Side-chain replacements in an antibody Fv against PTS sugar transporter subunit IIB

A helical methionine of the target, PTS sugar transporter subunit IIB, lay between the heavy and light chains of an antibody Fv, amid nonpolar side chains and exposed backbone. All structures and binding outcomes described here came from computation rather than measurement.

Target sequence: MVTIRLFCAAGMSTSLLVNKMKEAATKKGIEADIAAFPEGQMHEHLEGVNVALLGPQVGYRLGAAKEICGPKGVPVDVIPMVDYGMMNGEKVLDFALKLAGK

Starting Fv: VH: QVQLQESGPGLVKPSQTLSLTCSFSGFSLSTSDSLLGWIRQPSGKGLEWLAYISSGGAALYNPSLKSRLTISKDTSKNQVSLKITSVTAADTAVYFCARVRRNSLDYWGQGTLVTVSS VL: DIQMTQSTSSLSASVGDRVTITCRASQRVRKYLAWYQQKPGKAVKLLIYYLSKLFSGVPSRFSGSGSGTDYTLTISSLQQEDFATYFCQQSLSMPTTFGQGTKLEIK

Predicted structure:
């Protein structure tokens, strides 16, 4: 089981992307717990998390996110803008898995 | 070979809507790893990103301009269009379209000048 | 927004010189950096993507690198056709933003 958390500016595109990632995980036979939250709530949603992803609208927060996630052993990076814009659940899932070391 | 060409009105009066079209060839926007984008450059100034559009029609806009921008596509014509409402002299620029791959603008048009003047 | 700054607006060099053009980001942008070449009356050309990867058809004398917030485009042996303006771009965060440009003048 891989626990993936997305932290975004909020909005409907986040929900659609999460659903696309869940579909890709099912197709690959991977057990994944995928959810999204507002970036400002990151402190509250890191327990048991294997990898954190930032939406590109909050990419400027990456430094701060690494300071929050680093002590907890949670890798964090920004979703590539093309994959986010395309709602490419498979590529975003693969990005998360690679970042998590899977 | 990838080619992109912008077309626009040349001259637009203040408060009107500026309409631009990008015609492209040598690739299909239907690939899942490409976007098409609009960038502008005011005379003697830096480049400003305006918008991207995906093959599925999802759009990304520069937040500073979002209320005035609409990007759309016509896949049957291999065209992408941009509209900018309520133009002012600040919208005078060369407008470029470009293809986005790997988070970069890998092929650009030559640009089209649009002047906003009374 | 992430600001990209090219503090050198103009640079003169001779054919055969090694030239570096620098770009500073307001924060670390890592691999999310590209370099472009712009010549008057011509389409802008992508040179380098993902910090250091050479785009197809671009001569190998071009290379890109970066450390921290400082990013460089290097031309190892300047050619007559390299007269142009060069821009950096970050794609880490929306809005994607560009440096102001460095005009390279070949003497």
């Amino acid at each position: 089981m891989v626990t993936i958390r997305l932290f975004c500016a909020a909005g409907m595109s986040t929900s659609l992307l999460v659903n696309k990632m869940k579909e890709a995980a099912t197709k690959k036979g991977i057990e994944a717990d995928i959810a999204a939250f507002p970036e400002g709530q990151m402190h509250e949603h890191l327990e048991g998390v294997n990898v954190a992803l930032l939406g590109p609208q909050v990419g400027y927060r990456l430094g701060a996110a690494k300071e929050i996630c680093g002590p907890k052993g949670v890798p964090v990076d920004v979703i590539p803008m093309v994959d986010y814009g395309m709602m490419n659940g498979e590529k975003v899932l693969d990005f998360a898995l690679k970042l998590a070391g899977k | 070979q990838v080619q992109l060409q912008e077309s626009g009105p040349g001259l637009v009066k203040p408060s009107q809507t500026l309409s631009l079209t990008c015609s492209f060839s040598g690739f299909s926007l239907s690939t899942s790893d490409s976007l098409l984008g609009w960038i502008r450059q005011p005379s003697g100034k830096g480049l400003e990103w305006l918008a991207y559009i995906s093959s599925g029609g999802a759009a990304l806009y520069n937040p500073s301009l979002k209320s005035r921008l609409t990007i759309s596509k016509d896949t049957s014509k291999n065209q992408v269009s941009l509209k900018i409402t309520s133009v002012t002299a600040a919208d005078t620029a060369v407008y470029f379209c470009a293809r986005v791959r790997r988070n970069s603008l890998d092929y650009w048009g030559q640009g089209t000048l649009v002047t906003v003047s009374s | 927004d992430i600001q990209m700054t090219q503090s050198t607006s103009s640079l003169s060099a001779s054919v055969g010189d090694r030239v570096t053009i620098t770009c500073r980001a307001s924060q670390r942008v890592r691999k999310y950096l590209a370099w472009y070449q712009q010549k008057p009356g011509k389409a802008v050309k992508l040179l380098i993507y993902y910090l250091s990867k050479l785009f197809s058809g671009v001569p190998s004398r071009f290379s890109g690198s970066g450390s921290g917030t400082d990013y460089t485009l290097t031309i190892s042996s300047l050619q007559q056709e390299d007269f142009a303006t060069y821009f950096c771009q970050q794609s880490l965060s929306m809005p994607t933003t560009f440096g102001q440009g460095t005009k390279l003048e070949i003497k």

Numbering is sequential along each chain and follows no antibody scheme; heavy and light always denote the binder. At the start, the heavy chain covered the target from that methionine, Met81, to Met86. The light chain also reached target Met81, along with Val78 and the stretch from Pro56 to Tyr60. Each variant was compared with the baseline, the best design up to that point.

Bearing heavy Leu35→Val and heavy Asn103→Trp, the binder was predicted to bind less strongly. Heavy Leu35 in CDR-H1 had rested against target Val82 and Met86, while heavy Asn103 in CDR-H3 had hydrogen-bonded to the backbone of target Met81 and Val82. The variant could not be placed reliably, so its contacts offered no explanation.

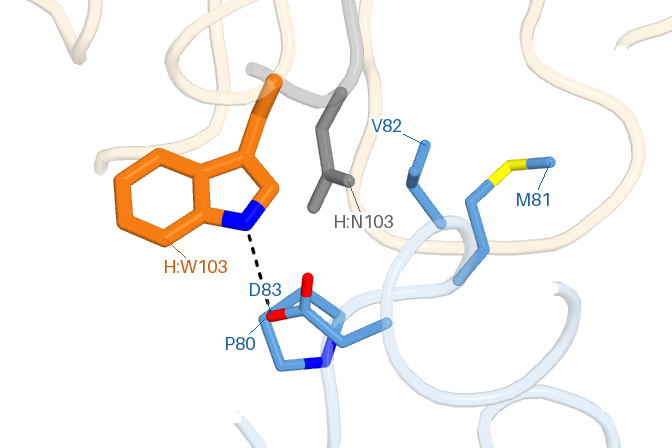
Heavy Asn103→Trp is shown with the old side chain gray, the new one orange, and target Pro80, Met81, Val82 and Asp83 blue. Here and below, any dashes link polar atoms that lie close in one sampled model; only those that persist from model to model count as bonds in the text.

Light Tyr32→Phe was computed to be about neutral for binding. Removing this CDR-L1 hydroxyl removed a hydrogen bond to the backbone of target Val78, leaving a ring that only grazed target Asp77 and Val78. That bond apparently contributed little, and the starting design remained the baseline.

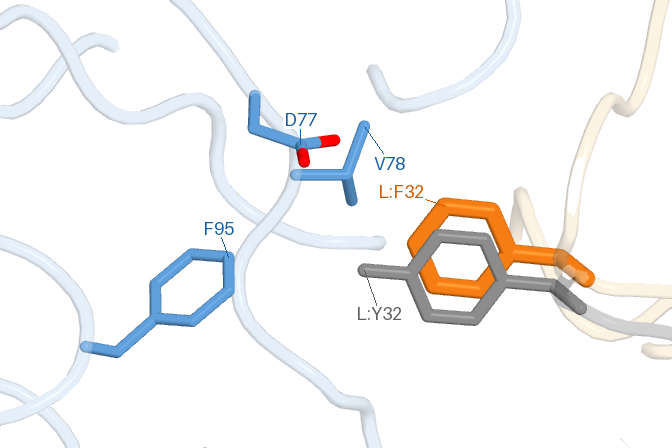
Light Tyr32→Phe is shown with target Asp77, Val78 and Phe95.

For light Met94→Leu, the predicted call was far better. Both residues at this CDR-L3 position made a backbone-to-backbone hydrogen bond with target Pro56 and lay against target Pro56, Gln57 and Met81. Light Ser91 gained contact with target Met81, while heavy Asn103 lost its bond to that residue. These small differences did not explain so large a gain, though the branched, less flexible leucine may have fitted the space better. The replacement entered the baseline.

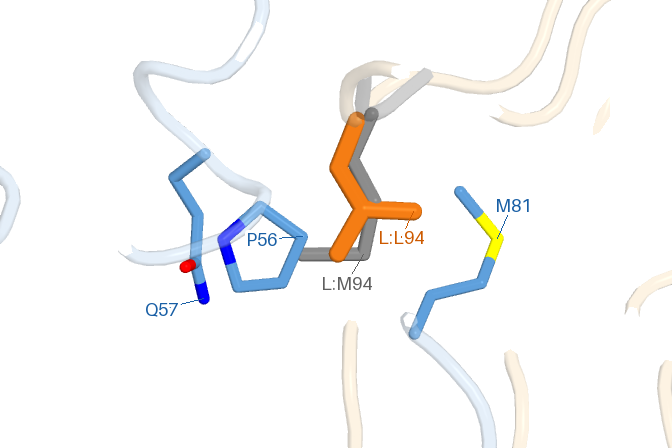
Light Met94→Leu is shown with target Pro56, Gln57 and Met81.

The variant with heavy Asn103→Ile and light Leu94→His, set against the baseline, was a far weaker predicted binder. No dependable placement emerged. Isoleucine lacked the amide that could bond to the backbone of target Val82, and histidine put a polar ring where leucine had met target Pro56 and Met81. Either could have been responsible.

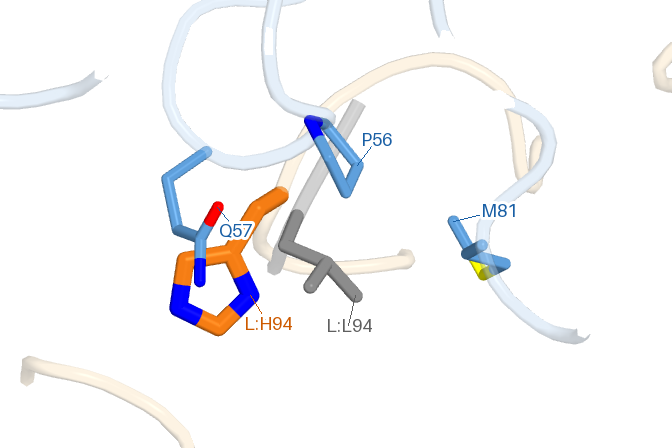
Light Leu94→His is laid onto the earlier design's pose beside target Pro56, Gln57 and Met81.

The binder with heavy Ala58→Thr and light Ser91→Ile was modelled as comparable to the baseline. In CDR-H2, threonine firmed up a marginal contact with target Gly85, whereas the CDR-L3 isoleucine kept little of serine's contact with target Met81. Heavy Ser54 and Asn103 gained bonds to the target backbone, but light Thr96 lost target Met81. The changes may have cancelled, and neither replacement was kept.

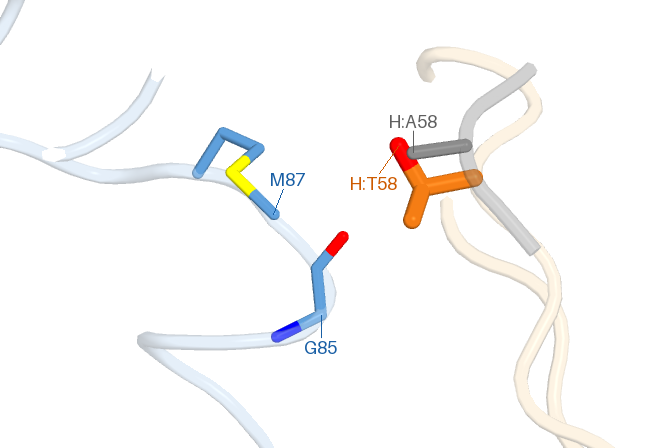
Heavy Ala58→Thr is shown with target Gly85 and Met87.

Heavy Tyr52→Leu and heavy Asn103→Val were modelled together and appeared to impair binding greatly. Heavy position 52 only brushed target Met81 with either side chain. Valine touched target Pro80 but gave up asparagine's bond to target Val82. Despite new contacts elsewhere, light Ser91, Leu94 and Thr96 all lost hold of target Met81, a plausible source of the decline.

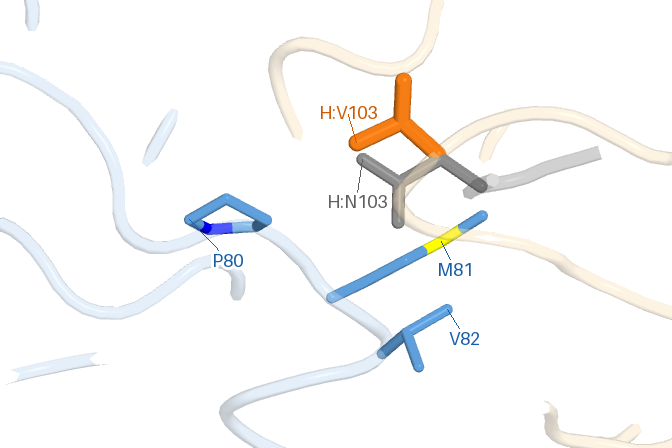
Heavy Asn103→Val is shown with target Pro80, Met81 and Val82.

Bearing light Leu92→Val and light Ser93→Arg, the binder was predicted to bind far less strongly. In CDR-L3, the leucine had covered target Val78, and the serine had hydrogen-bonded to the backbone of target Pro56, Gly59 and Tyr60. Arginine was probably too large for serine's niche, but the variant's position was uncertain and the shorter valine could also have contributed.

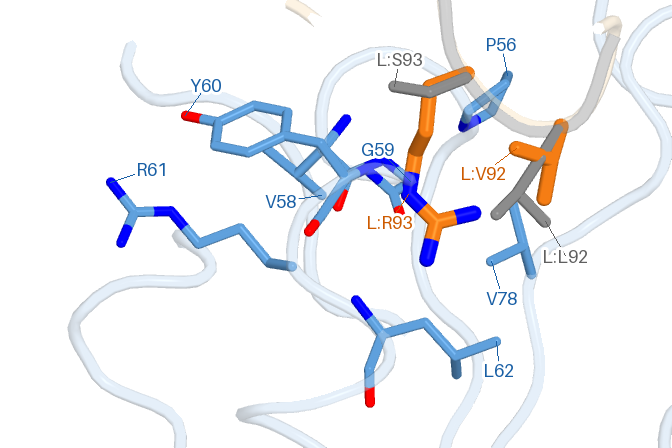
Light Ser93→Arg and Leu92→Val are laid onto the earlier design's pose near target Pro56, Gly59, Tyr60 and Val78.

Heavy Ser34→Trp with heavy Leu35→Met was roughly binding-neutral in the prediction. Tryptophan, like serine, stayed at the fringe near target Met86, and methionine preserved leucine's contacts with target Val82, Gly85 and Met86. A new bond from heavy Ser54 to the backbone of target Gly85 brought no evident advantage, and the pair was not retained.

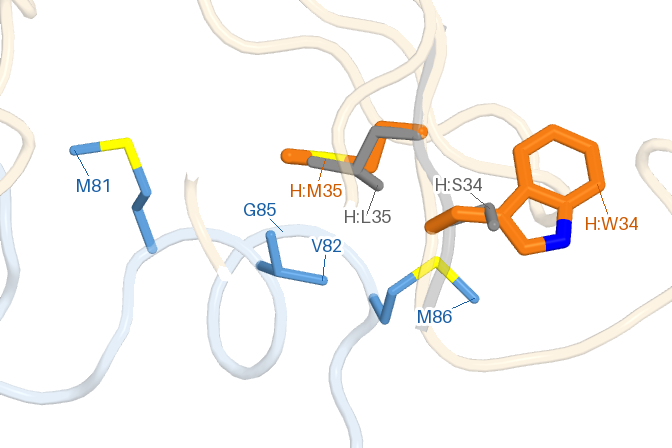
Heavy Leu35→Met and Ser34→Trp are shown with target Met81, Val82, Gly85 and Met86.

For heavy Asp33→Gly with light Leu94→Met, the computed call was far worse. Glycine in CDR-H1 gave up aspartate's salt bridge to target Lys91 and only skimmed target Val82 and Met86. Methionine kept leucine's partners, but light Ser91 lost target Met81. Undoing the earlier leucine gain probably mattered, while glycine's share was unresolved.

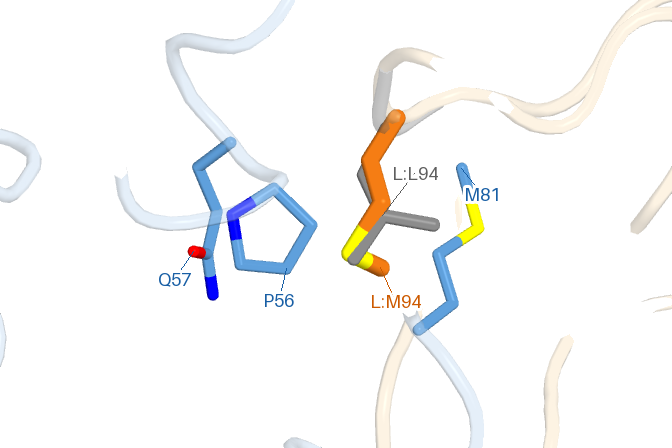
Light Leu94→Met is shown with target Pro56, Gln57 and Met81.

The variant with heavy Thr31→Phe and light Ser93→His was expected to be a far weaker binder than the baseline. Heavy position 31 in CDR-H1 went from a faint contact with target Met86 to no consistent contact. Histidine lay against target Gly59 and Val78 without serine's backbone bonds. The binder shifted, and heavy Asn103 lost its bond to target Val82, suggesting that the site could not accommodate the histidine ring in place.

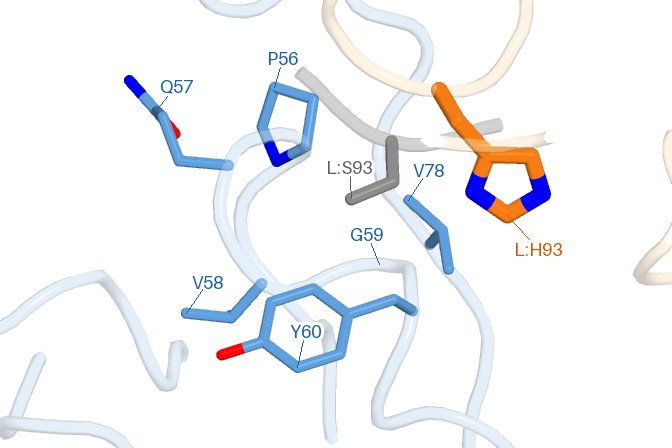
Light Ser93→His is shown with target Pro56 through Tyr60 and Val78.

The binder with heavy Asp33→Glu and light Ser93→Tyr was a far weaker predicted hit than the baseline. Glutamate kept the charge but lost the salt bridge to target Lys91. Tyrosine, like histidine, touched target Gly59 and Val78 and forfeited serine's hydrogen bonds. This again pointed to a size limit at light position 93, although no variant changed it alone.

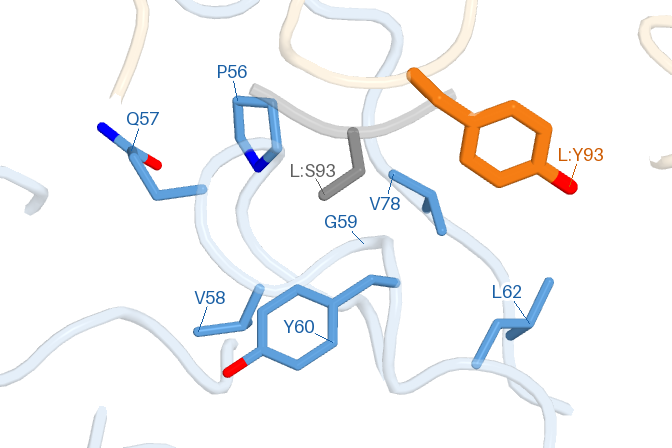
Light Ser93→Tyr is shown with target Pro56 through Tyr60, Leu62 and Val78.

Modelling heavy Asp33→Pro with heavy Asn103→Gln indicated enhanced binding. Proline surrendered the salt bridge to target Lys91, which was therefore dispensable here. Where asparagine had bonded only to target Val82, glutamine bonded to the backbone of both Met81 and Val82 and lay along Pro80 and Val82. Heavy Ser54 also gained a bond to target Gly85, and heavy Val100 reached target Val82. The longer amide was a plausible cause, though not isolated from proline. Both replacements joined the baseline.

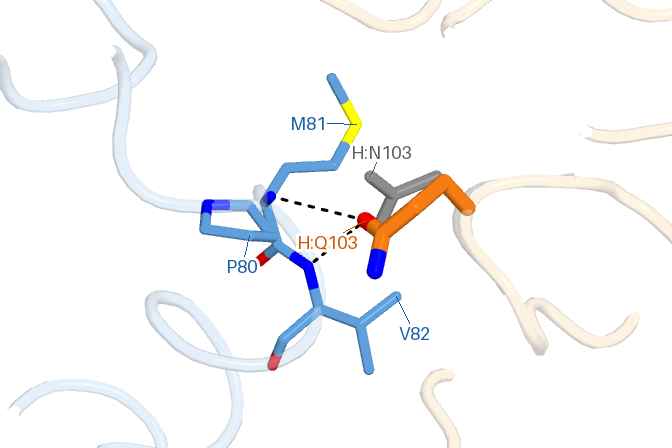
Heavy Asn103→Gln is shown with target Pro80, Met81 and Val82.

Bearing light Leu94→Met alone, this new baseline was predicted to bind less strongly. The backbone bond to target Pro56 and the contacts with target Pro56, Gln57 and Met81 all persisted, so they did not account for the loss. The preference for leucine had held in a different background, and leucine stayed.

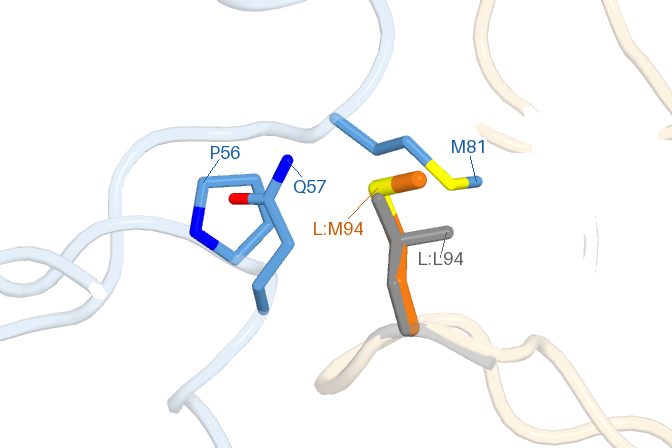
Light Leu94→Met is shown beside target Pro56, Gln57 and Met81.

Heavy Ser34→Val with heavy Ala58→Phe was a predicted gain for binding. Valine remained peripheral, near target Val82 and Met86. Alanine had scarcely reached target Gly85, but phenylalanine spread across target Ser13, Tyr84, Gly85 and Met87. That added coverage was the likelier cause, although the replacements were not separated. Heavy Leu35 lost contact with target Met86, and the pair was carried forward.

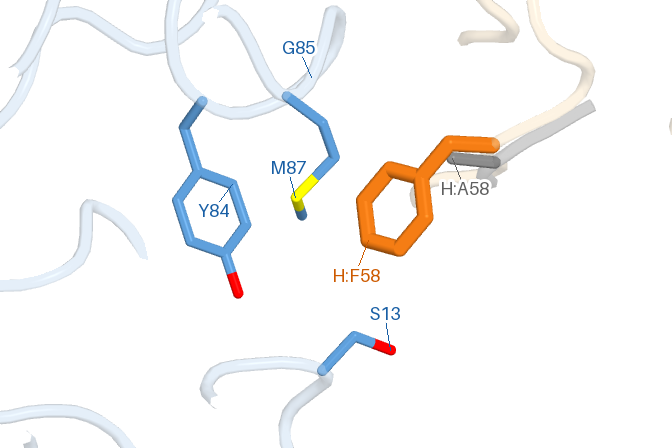
Heavy Ala58→Phe is shown with target Ser13, Tyr84, Gly85 and Met87.

For heavy Leu35→Phe with light Tyr32→Phe, the predicted call was far worse. Heavy Phe35 added target Met86 to leucine's contacts, but heavy Ser54, Leu60 and Val100 lost their interactions with target Gly85, Tyr84 and Val82, respectively. Light position 32 lost its faint contact with target Val78 and Pro80. Since the light replacement had been neutral in the starting design, crowding by the heavy-chain ring seemed the better explanation.

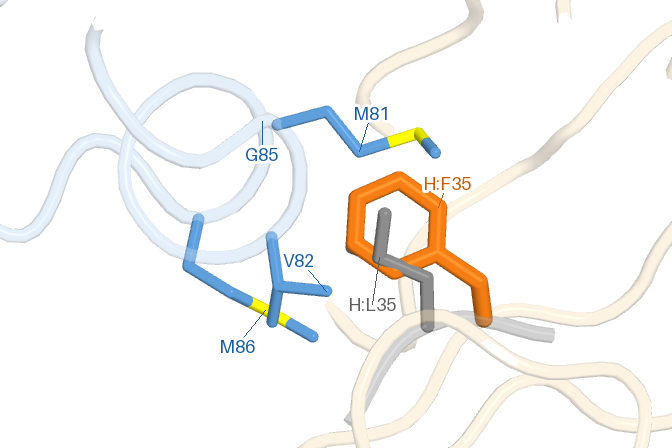
Heavy Leu35→Phe is shown with target Met81, Val82, Gly85 and Met86.

The variant with heavy Ser54→Asn and light Leu92→Ser, set against the baseline, was computed to be a weaker binder. In CDR-H2, asparagine retained the bond to target Gly85 and the contact with target Met86. Light Ser92 hardly reached target Val78, heavy Leu35 and Val100 left target Val82, and light Ser91 left target Met81. The lost packing may have outweighed new heavy-chain contacts with target Met86.

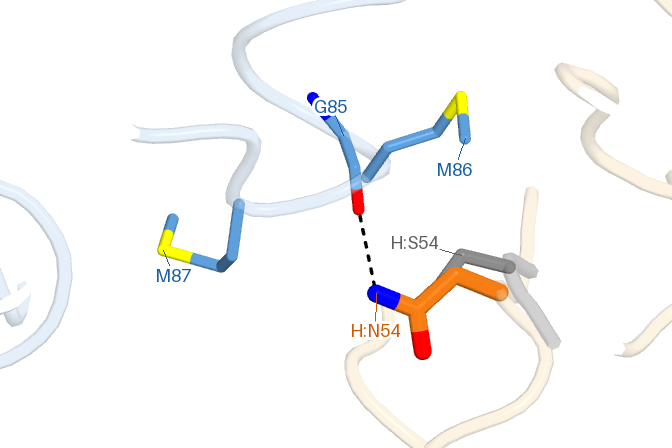
Heavy Ser54→Asn is shown with target Gly85, Met86 and Met87.

The best design overall combined light Met94→Leu with heavy Asp33→Pro, Ser34→Val, Ala58→Phe and Asn103→Gln. It was predicted to bind far better than the start, and its interface was modelled with confidence.

Final Fv: VH: QVQLQESGPGLVKPSQTLSLTCSFSGFSLSTSPVLLGWIRQPSGKGLEWLAYISSGGFALYNPSLKSRLTISKDTSKNQVSLKITSVTAADTAVYFCARVRRQSLDYWGQGTLVTVSS VL: DIQMTQSTSSLSASVGDRVTITCRASQRVRKYLAWYQQKPGKAVKLLIYYLSKLFSGVPSRFSGSGSGTDYTLTISSLQQEDFATYFCQQSLSLPTTFGQGTKLEIK

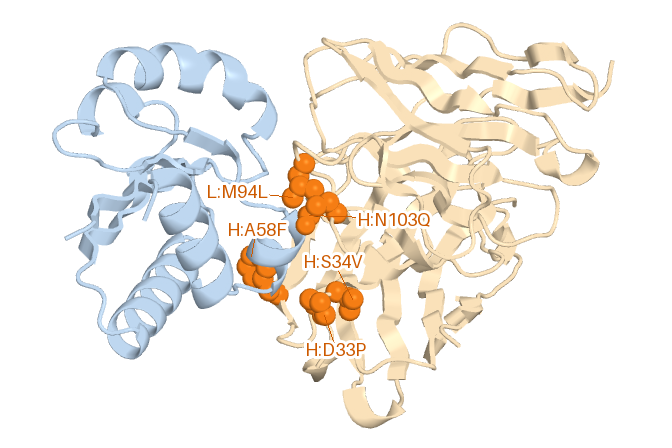
The final complex is shown with the target pale blue, the binder pale orange, and side chains that differ from the start as orange spheres.

The predictions favored nonpolar cover around target Met81 and Val82, combined with polar side chains that reached exposed target backbone. On the light chain, the clearest preference was leucine over methionine at position 94. Paired replacements also supported a small hydrogen-bonding serine at light 93 and leucine at light 92 over target Val78. On the heavy chain, likewise judged from pairs, they favored glutamine at 103, an aromatic ring at 58 beside target Tyr84 and Met87, and leucine or methionine at 35. Heavy position 34 tolerated varied sizes, and neither the light Tyr32 hydroxyl nor the heavy Asp33 salt bridge appeared essential. The predictions argued against bulky residues at light 93, histidine at light 94, smaller residues at light 92, valine or phenylalanine at heavy 35, and hydrophobic replacements for the amide at heavy 103.